User: The target is coiled-coil domain-containing protein 25 from Caenorhabditis: MVFGFISSTVTPPALIFMGEHQVENEKLFKCGDPGDVWFHVDKVSSAHVYLQLPSGITIDTIPEELLEECCQLVKKNSIQGVKMEKVEVNYTLKENLKKVKGMQTGEIGFYDKNIIKSRSVLKKNTKKVLQQLEGTQWKT

The starting design is a 73-residue minibinder: QELRFRNMLYEVPKDLNEEEMLEYAKEKAKEDERLKDYERIEDPEIDGREAKLNKKDKSSKKYFLVNIPVYDV

Predicted starting complex, target first:
Amino acid sequence: MVFGFISSTVTPPALIFMGEHQVENEKLFKCGDPGDVWFHVDKVSSAHVYLQLPSGITIDTIPEELLEECCQLVKKNSIQGVKMEKVEVNYTLKENLKKVKGMQTGEIGFYDKNIIKSRSVLKKNTKKVLQQLEGTQWKT
Amino acid sequence: QELRFRNMLYEVPKDLNEEEMLEYAKEKAKEDERLKDYERIEDPEIDGREAKLNKKDKSSKKYFLVNIPVYDV
């Protein structure tokens, strides 16, 4: 399933999409815009999360609460990552993602690894941060 | 030209019926700067309406989710 979420940490609210499995992650990759922001837990498997940037906001200016919501969402949707006290979450523009011939299913490369951003994300904050966001979930 | 679908969320007055909300969304899509770089867009379609947008929000407005066919350059 592809899940959608609506973040009210910004006005107007922001749209967030998440793939449940590899097929849905592939669909999100194909259907997104180059300027959407991709989120994934570092070093372990996780859902792929895409943020549609609000008007006038860049990947460098994402409000902290919105950024934290996206990062906590991928952490919670990682079989290994959900149990860890702290993970690093990588995020970058969709246009920086590279699918190359010969990659394994679910594997993603990057055109420029130096522009990938990272955020430390703590388990202790997961429930509080996601409480409202998860209540907005729908199936696309 | 490659057809894709773009989800967009638009703020609409609470008292609109479905047809009125779609018409409102058509007008908002024409103004939306996020859609201006596509070669062409089609009329919005209802998507995720049953996903219960902002169920707990008590404002005088609601948010209407649409699916917009878009064509890349």

Where does it sit?

Model: Binder R4 and R6 form salt bridges with target D33, and R6 also reaches D36 and Q52. Binder L9, L53, Y63 and L65 cover a nonpolar patch made of target I6, P13, L15 and W138. All structures and binding outcomes here are predicted rather than measured.

User: Can I order N54S without worrying about losing binding?

Model: Yes, predicted binding improves, making this variant the incumbent, the design to build on and beat. The loop asparagine has no steady contact, whereas serine hydrogen-bonds to target Q132. Binder K52 and K55 also gain hydrogen bonds, to target G135 and Q132 respectively, suggesting that the loop settles closer.

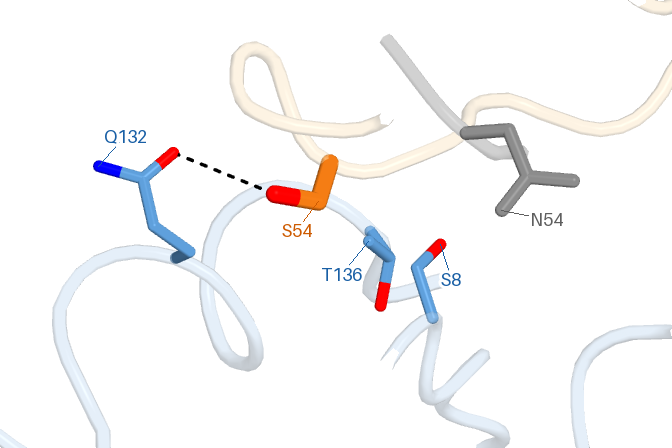
N54S near target S8, Q132 and T136, with the old side chain gray, the new one orange and target residues blue. Only one of the repeated predictions is pictured each time, with dashes for its possible hydrogen bonds; only those that persist from model to model count as bonds in the text.

User: How would you classify the effect of S54Y on binding?

Model: As a predicted decrease. Tyrosine rests against target Q132 without serine's hydrogen bond, and binder D57 loses its bond to target S8. The ring may crowd the loop.

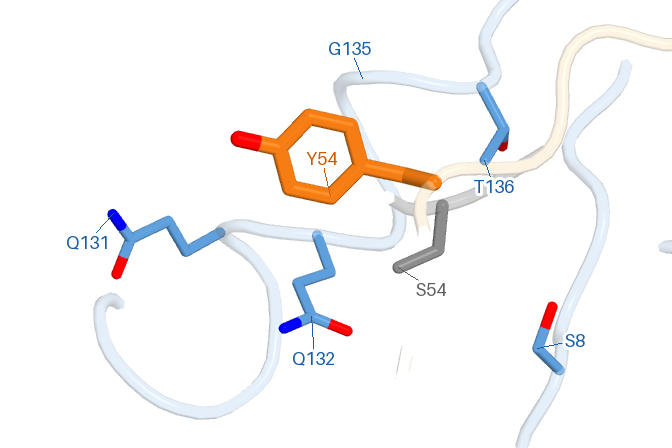
S54Y with target S8, Q131, Q132, G135 and T136.

User: Does R40I retain, exceed or fall short of the incumbent's binding?

Model: It is predicted to retain it, and the incumbent stays. Neither side chain at this loop position steadily touches the target.

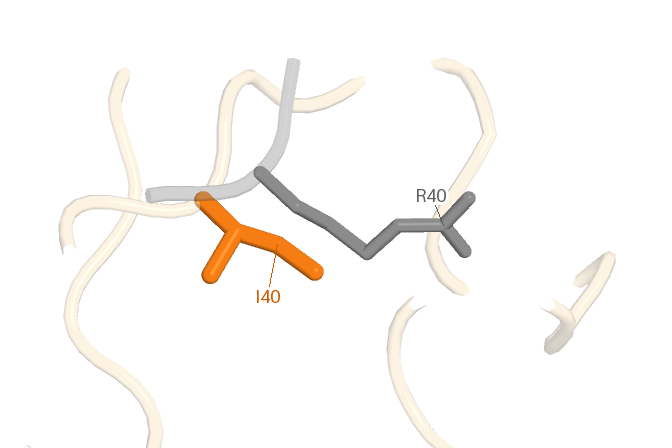
R40I, with no target residue close enough to draw.

User: Does L53H compromise recognition of the target?

Model: Yes, severely in the prediction. Leucine lies against target I6, while the more polar histidine finds no steady partner. The loop's hydrogen bonds from binder K52 and K55 also disappear, so leucine probably anchors it.

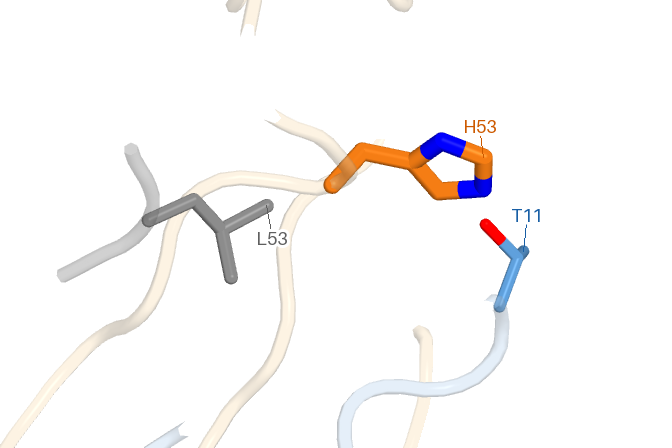
L53H beside target T11.

User: Is S54A neutral as far as binding goes?

Model: No, it is predicted to be detrimental. Alanine touches target Q132 but lacks the hydroxyl to hydrogen-bond with it. Taken with tyrosine, this suggests that the position needs a well-placed polar group, and smallness alone is insufficient.

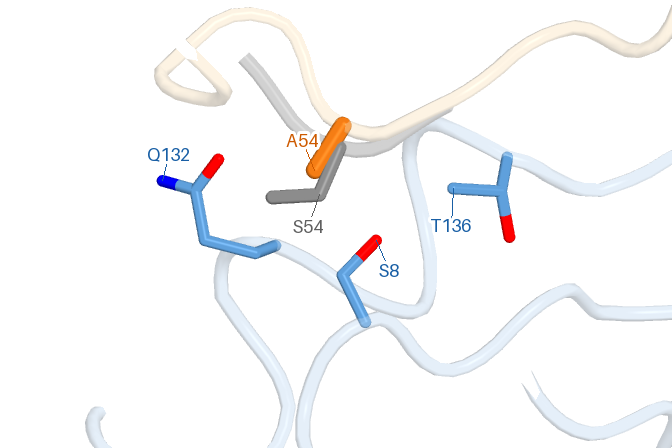
S54A with target S8, Q132 and T136.

User: Would I regret ordering R49T?

Model: Probably, since predicted binding gets far worse. Arginine reaches from the binder's second strand to target W138, and threonine seems too short to follow. Binder K52 also loses hold of target G135.

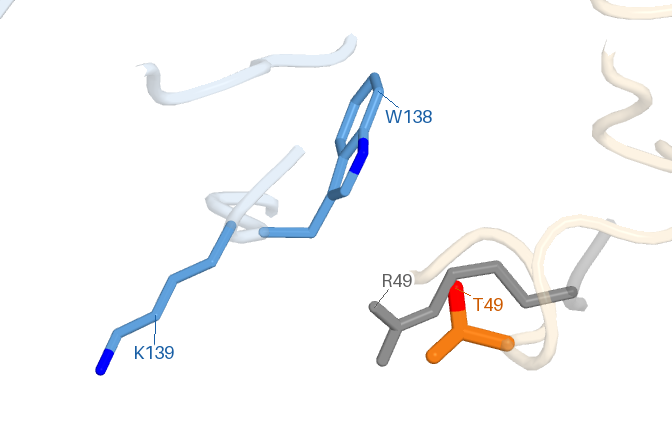
R49T with target W138 and K139.

User: Can I order L65I without risking binding?

Model: No, binding is expected to drop. On the third strand, leucine touches target I6, L15 and W138. Isoleucine loses L15, perhaps because it branches nearer the backbone and fills the space differently.

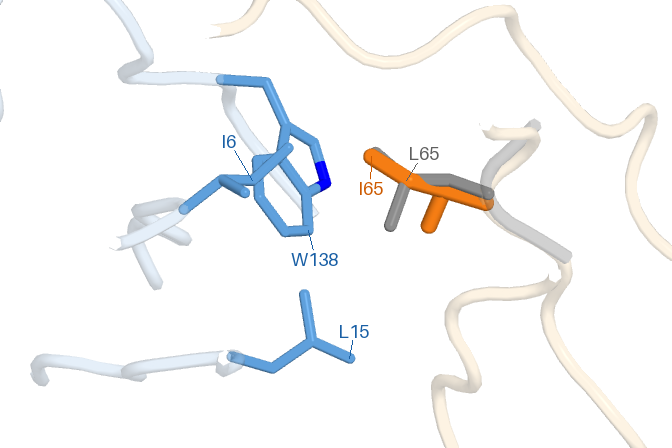
L65I with target I6, L15 and W138.

User: Is binding increased, decreased or unchanged with R4F+K52T+K56T?

Model: Greatly decreased, by prediction. On the first strand, F4 trades a salt bridge with target D33 for packing against K30 and C31. In the binder's loop, T52 loses target G135, and T56 leaves target Q132, only grazing S8 and P13. The pose shifts and binder R6 loses its D33 salt bridge too. No single mutation can be blamed.

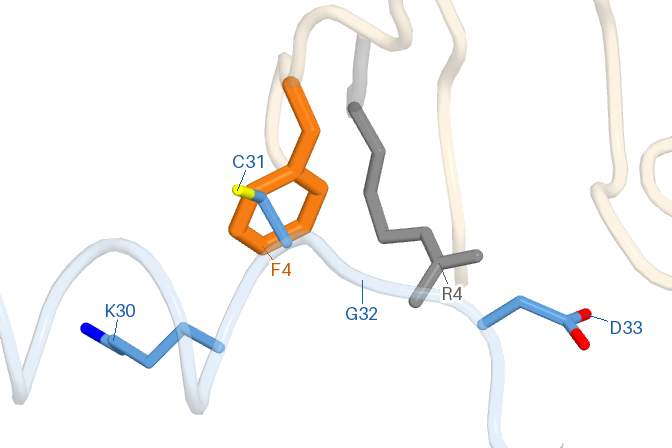
R4F with target K30, C31, G32 and D33.

User: How does N7P+R49K+V66I measure up to the incumbent?

Model: It exceeds it in predicted binding and takes its place. Binder P7, on the first strand, preserves asparagine's contact with target F17 and backbone hydrogen bond to Q52. Binder K49 still reaches target W138, and position 66 has no steady contact either way. Binder L65 loses target I6. These contacts do not explain the gain.

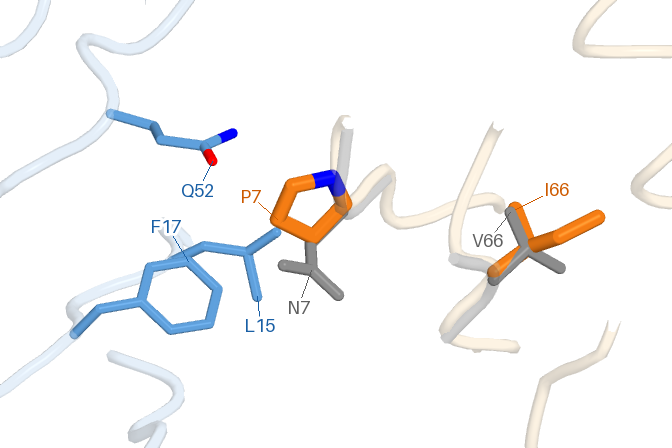
N7P and V66I with target L15, F17 and Q52.

User: Does S54Y+D57N impair recognition?

Model: Yes, modelled recognition suffers. Tyrosine again replaces the hydrogen bond to target Q132 with packing, while N57 gives up aspartate's bond to target S8. Since S54Y alone hurts an earlier incumbent, the cost of D57N is unclear.

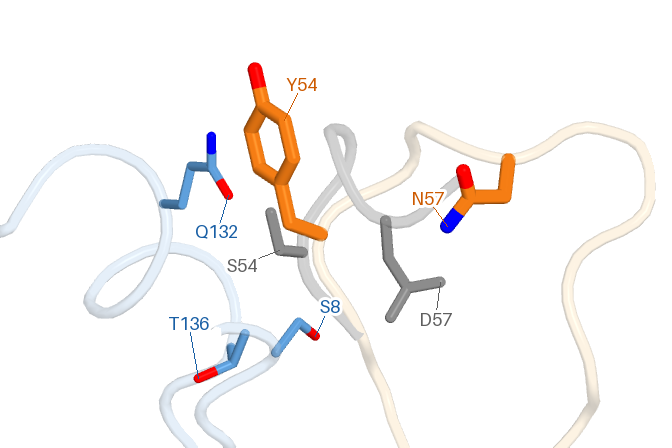
S54Y and D57N with target S8, Q132 and T136.

User: Is R34I+K55T a neutral change?

Model: No, computed binding weakens. Isoleucine loses arginine's faint contact with target S55, while binder position 55 just brushes target Q132 before and after. Both loop mutations remove a positive charge, but the contacts offer little explanation.

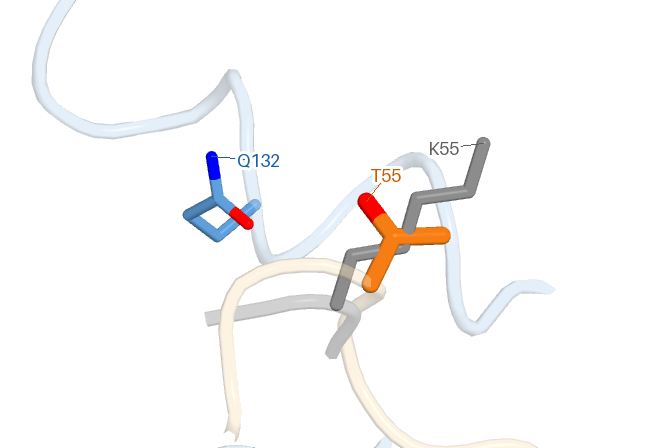
K55T beside target Q132.

User: Is K52L+L65E something I'd regret ordering?

Model: Probably, as predicted binding gets worse. Leucine cannot supply lysine's hydrogen bond to the target G135 backbone. Binder E65 hydrogen-bonds to target W138 and T140 but leaves L15, and the pose shifts. The new bonds apparently do not make up for the losses.

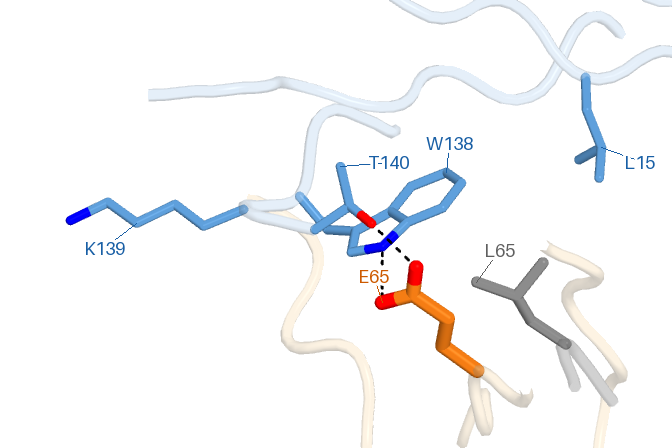
L65E with target L15, W138, K139 and T140.

User: Is L65M safe to order, binding-wise?

Model: No, binding is predicted to fall. Methionine keeps target W138 but, like isoleucine, misses L15. Leucine's shape seems to matter as well as its nonpolar character.

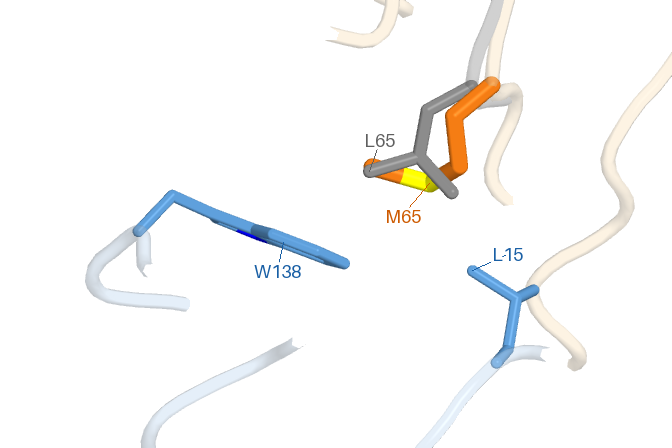
L65M with target L15 and W138.

User: Classify the effect of S60G+D72P on binding.

Model: Increased, according to the prediction, so this becomes the incumbent. Neither loop position steadily contacts the target before or after, though binder Y38 regains packing against target D33. Glycine permits unusual turns and proline restricts the backbone, so the benefit may be conformational, from either mutation or both.

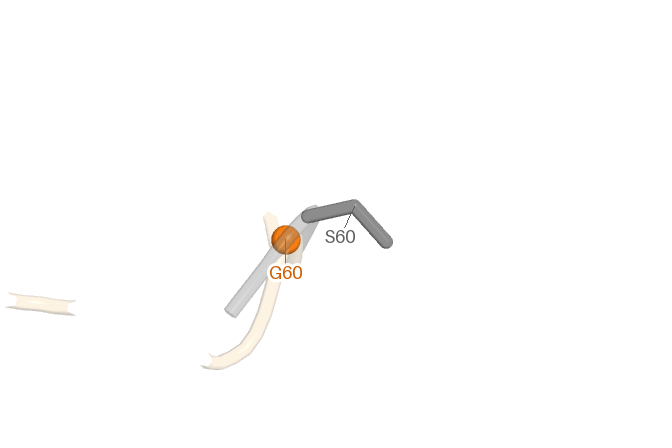
S60G, with no target residue close enough to draw.

User: Does R4W match, beat or trail the incumbent?

Model: It trails in predicted binding. Tryptophan lies against target K27, C31 and G32 but forfeits arginine's salt bridge to D33 and hydrogen bond to the C31 backbone. Binder R6 also loses target Q52. Aromatic packing seems a poor substitute for charge here.

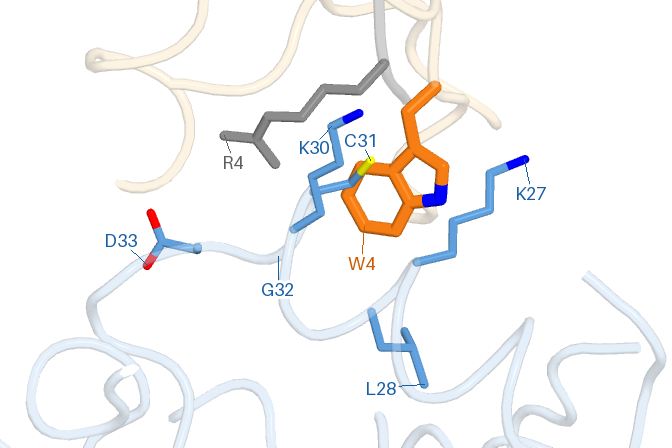
R4W with target K27, C31, G32 and D33.

User: Does K52F compromise recognition?

Model: Yes, predicted binding drops sharply. Phenylalanine meets target I6 instead of bonding to the backbone of G135, and binder D57 parts from target S8. Lysine probably helps fasten this loop to the target helix.

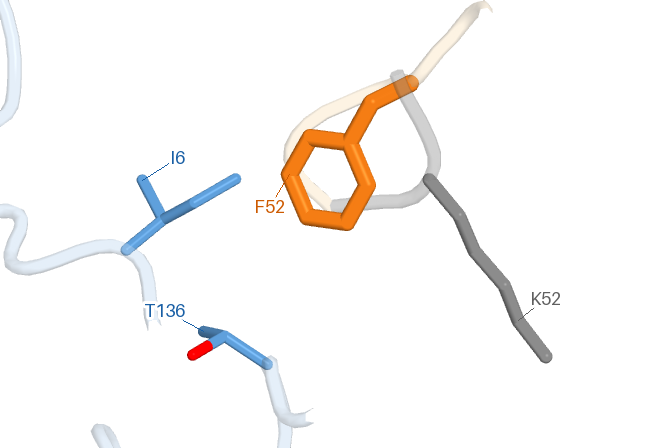
K52F with target I6 and T136.

User: Is L9V+K49G+K52R neutral for binding?

Model: No, it is predicted to be very detrimental. Binder V9 keeps leucine's partners, target I6, P13 and L15. However, G49 loses target W138, and R52 leaves target G135 for I6 and W138. The pose shifts, and binder L53 comes off I6. The contacts point toward positions 49 and 52 without isolating either.

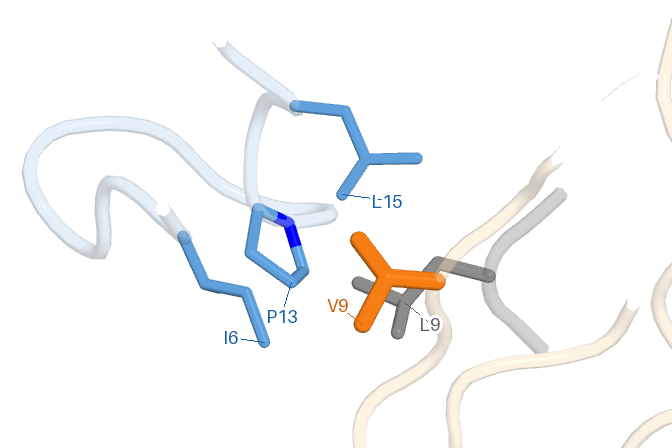
L9V with target I6, P13 and L15.

User: Which design is best overall?

Model: The incumbent carrying N7P+R49K+N54S+S60G+V66I+D72P: QELRFRPMLYEVPKDLNEEEMLEYAKEKAKEDERLKDYERIEDPEIDGKEAKLSKKDKSGKKYFLINIPVYPV

Its predicted binding is far better than the starting design's, and its interface is modelled with confidence.

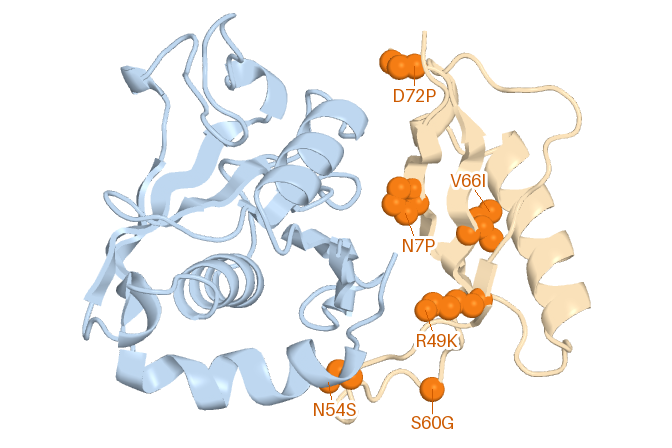
The final complex, with the target pale blue, the binder pale orange and the mutated side chains as orange spheres.

User: What does this target want from a binder?

Model: The predictions favor arginines at binder positions 4 and 6, facing the acidic target loop that holds D33 and D36. They also favor nonpolar cover, with binder L9, L53, Y63 and L65 over target I6, P13, L15 and W138, and a long lysine or arginine at 49 to reach W138. In the binder's loop, they favor hydrogen bonds from K52 to target G135 and possibly from D57 to target S8. Serine is the best residue tried at 54, although in the final model the bond to target Q132 comes from the backbone of binder K56.

They argue against aromatics at 4, 52 and 54, histidine at 53, short side chains at 49, and replacements for L65 that lose target L15, however conservative they look.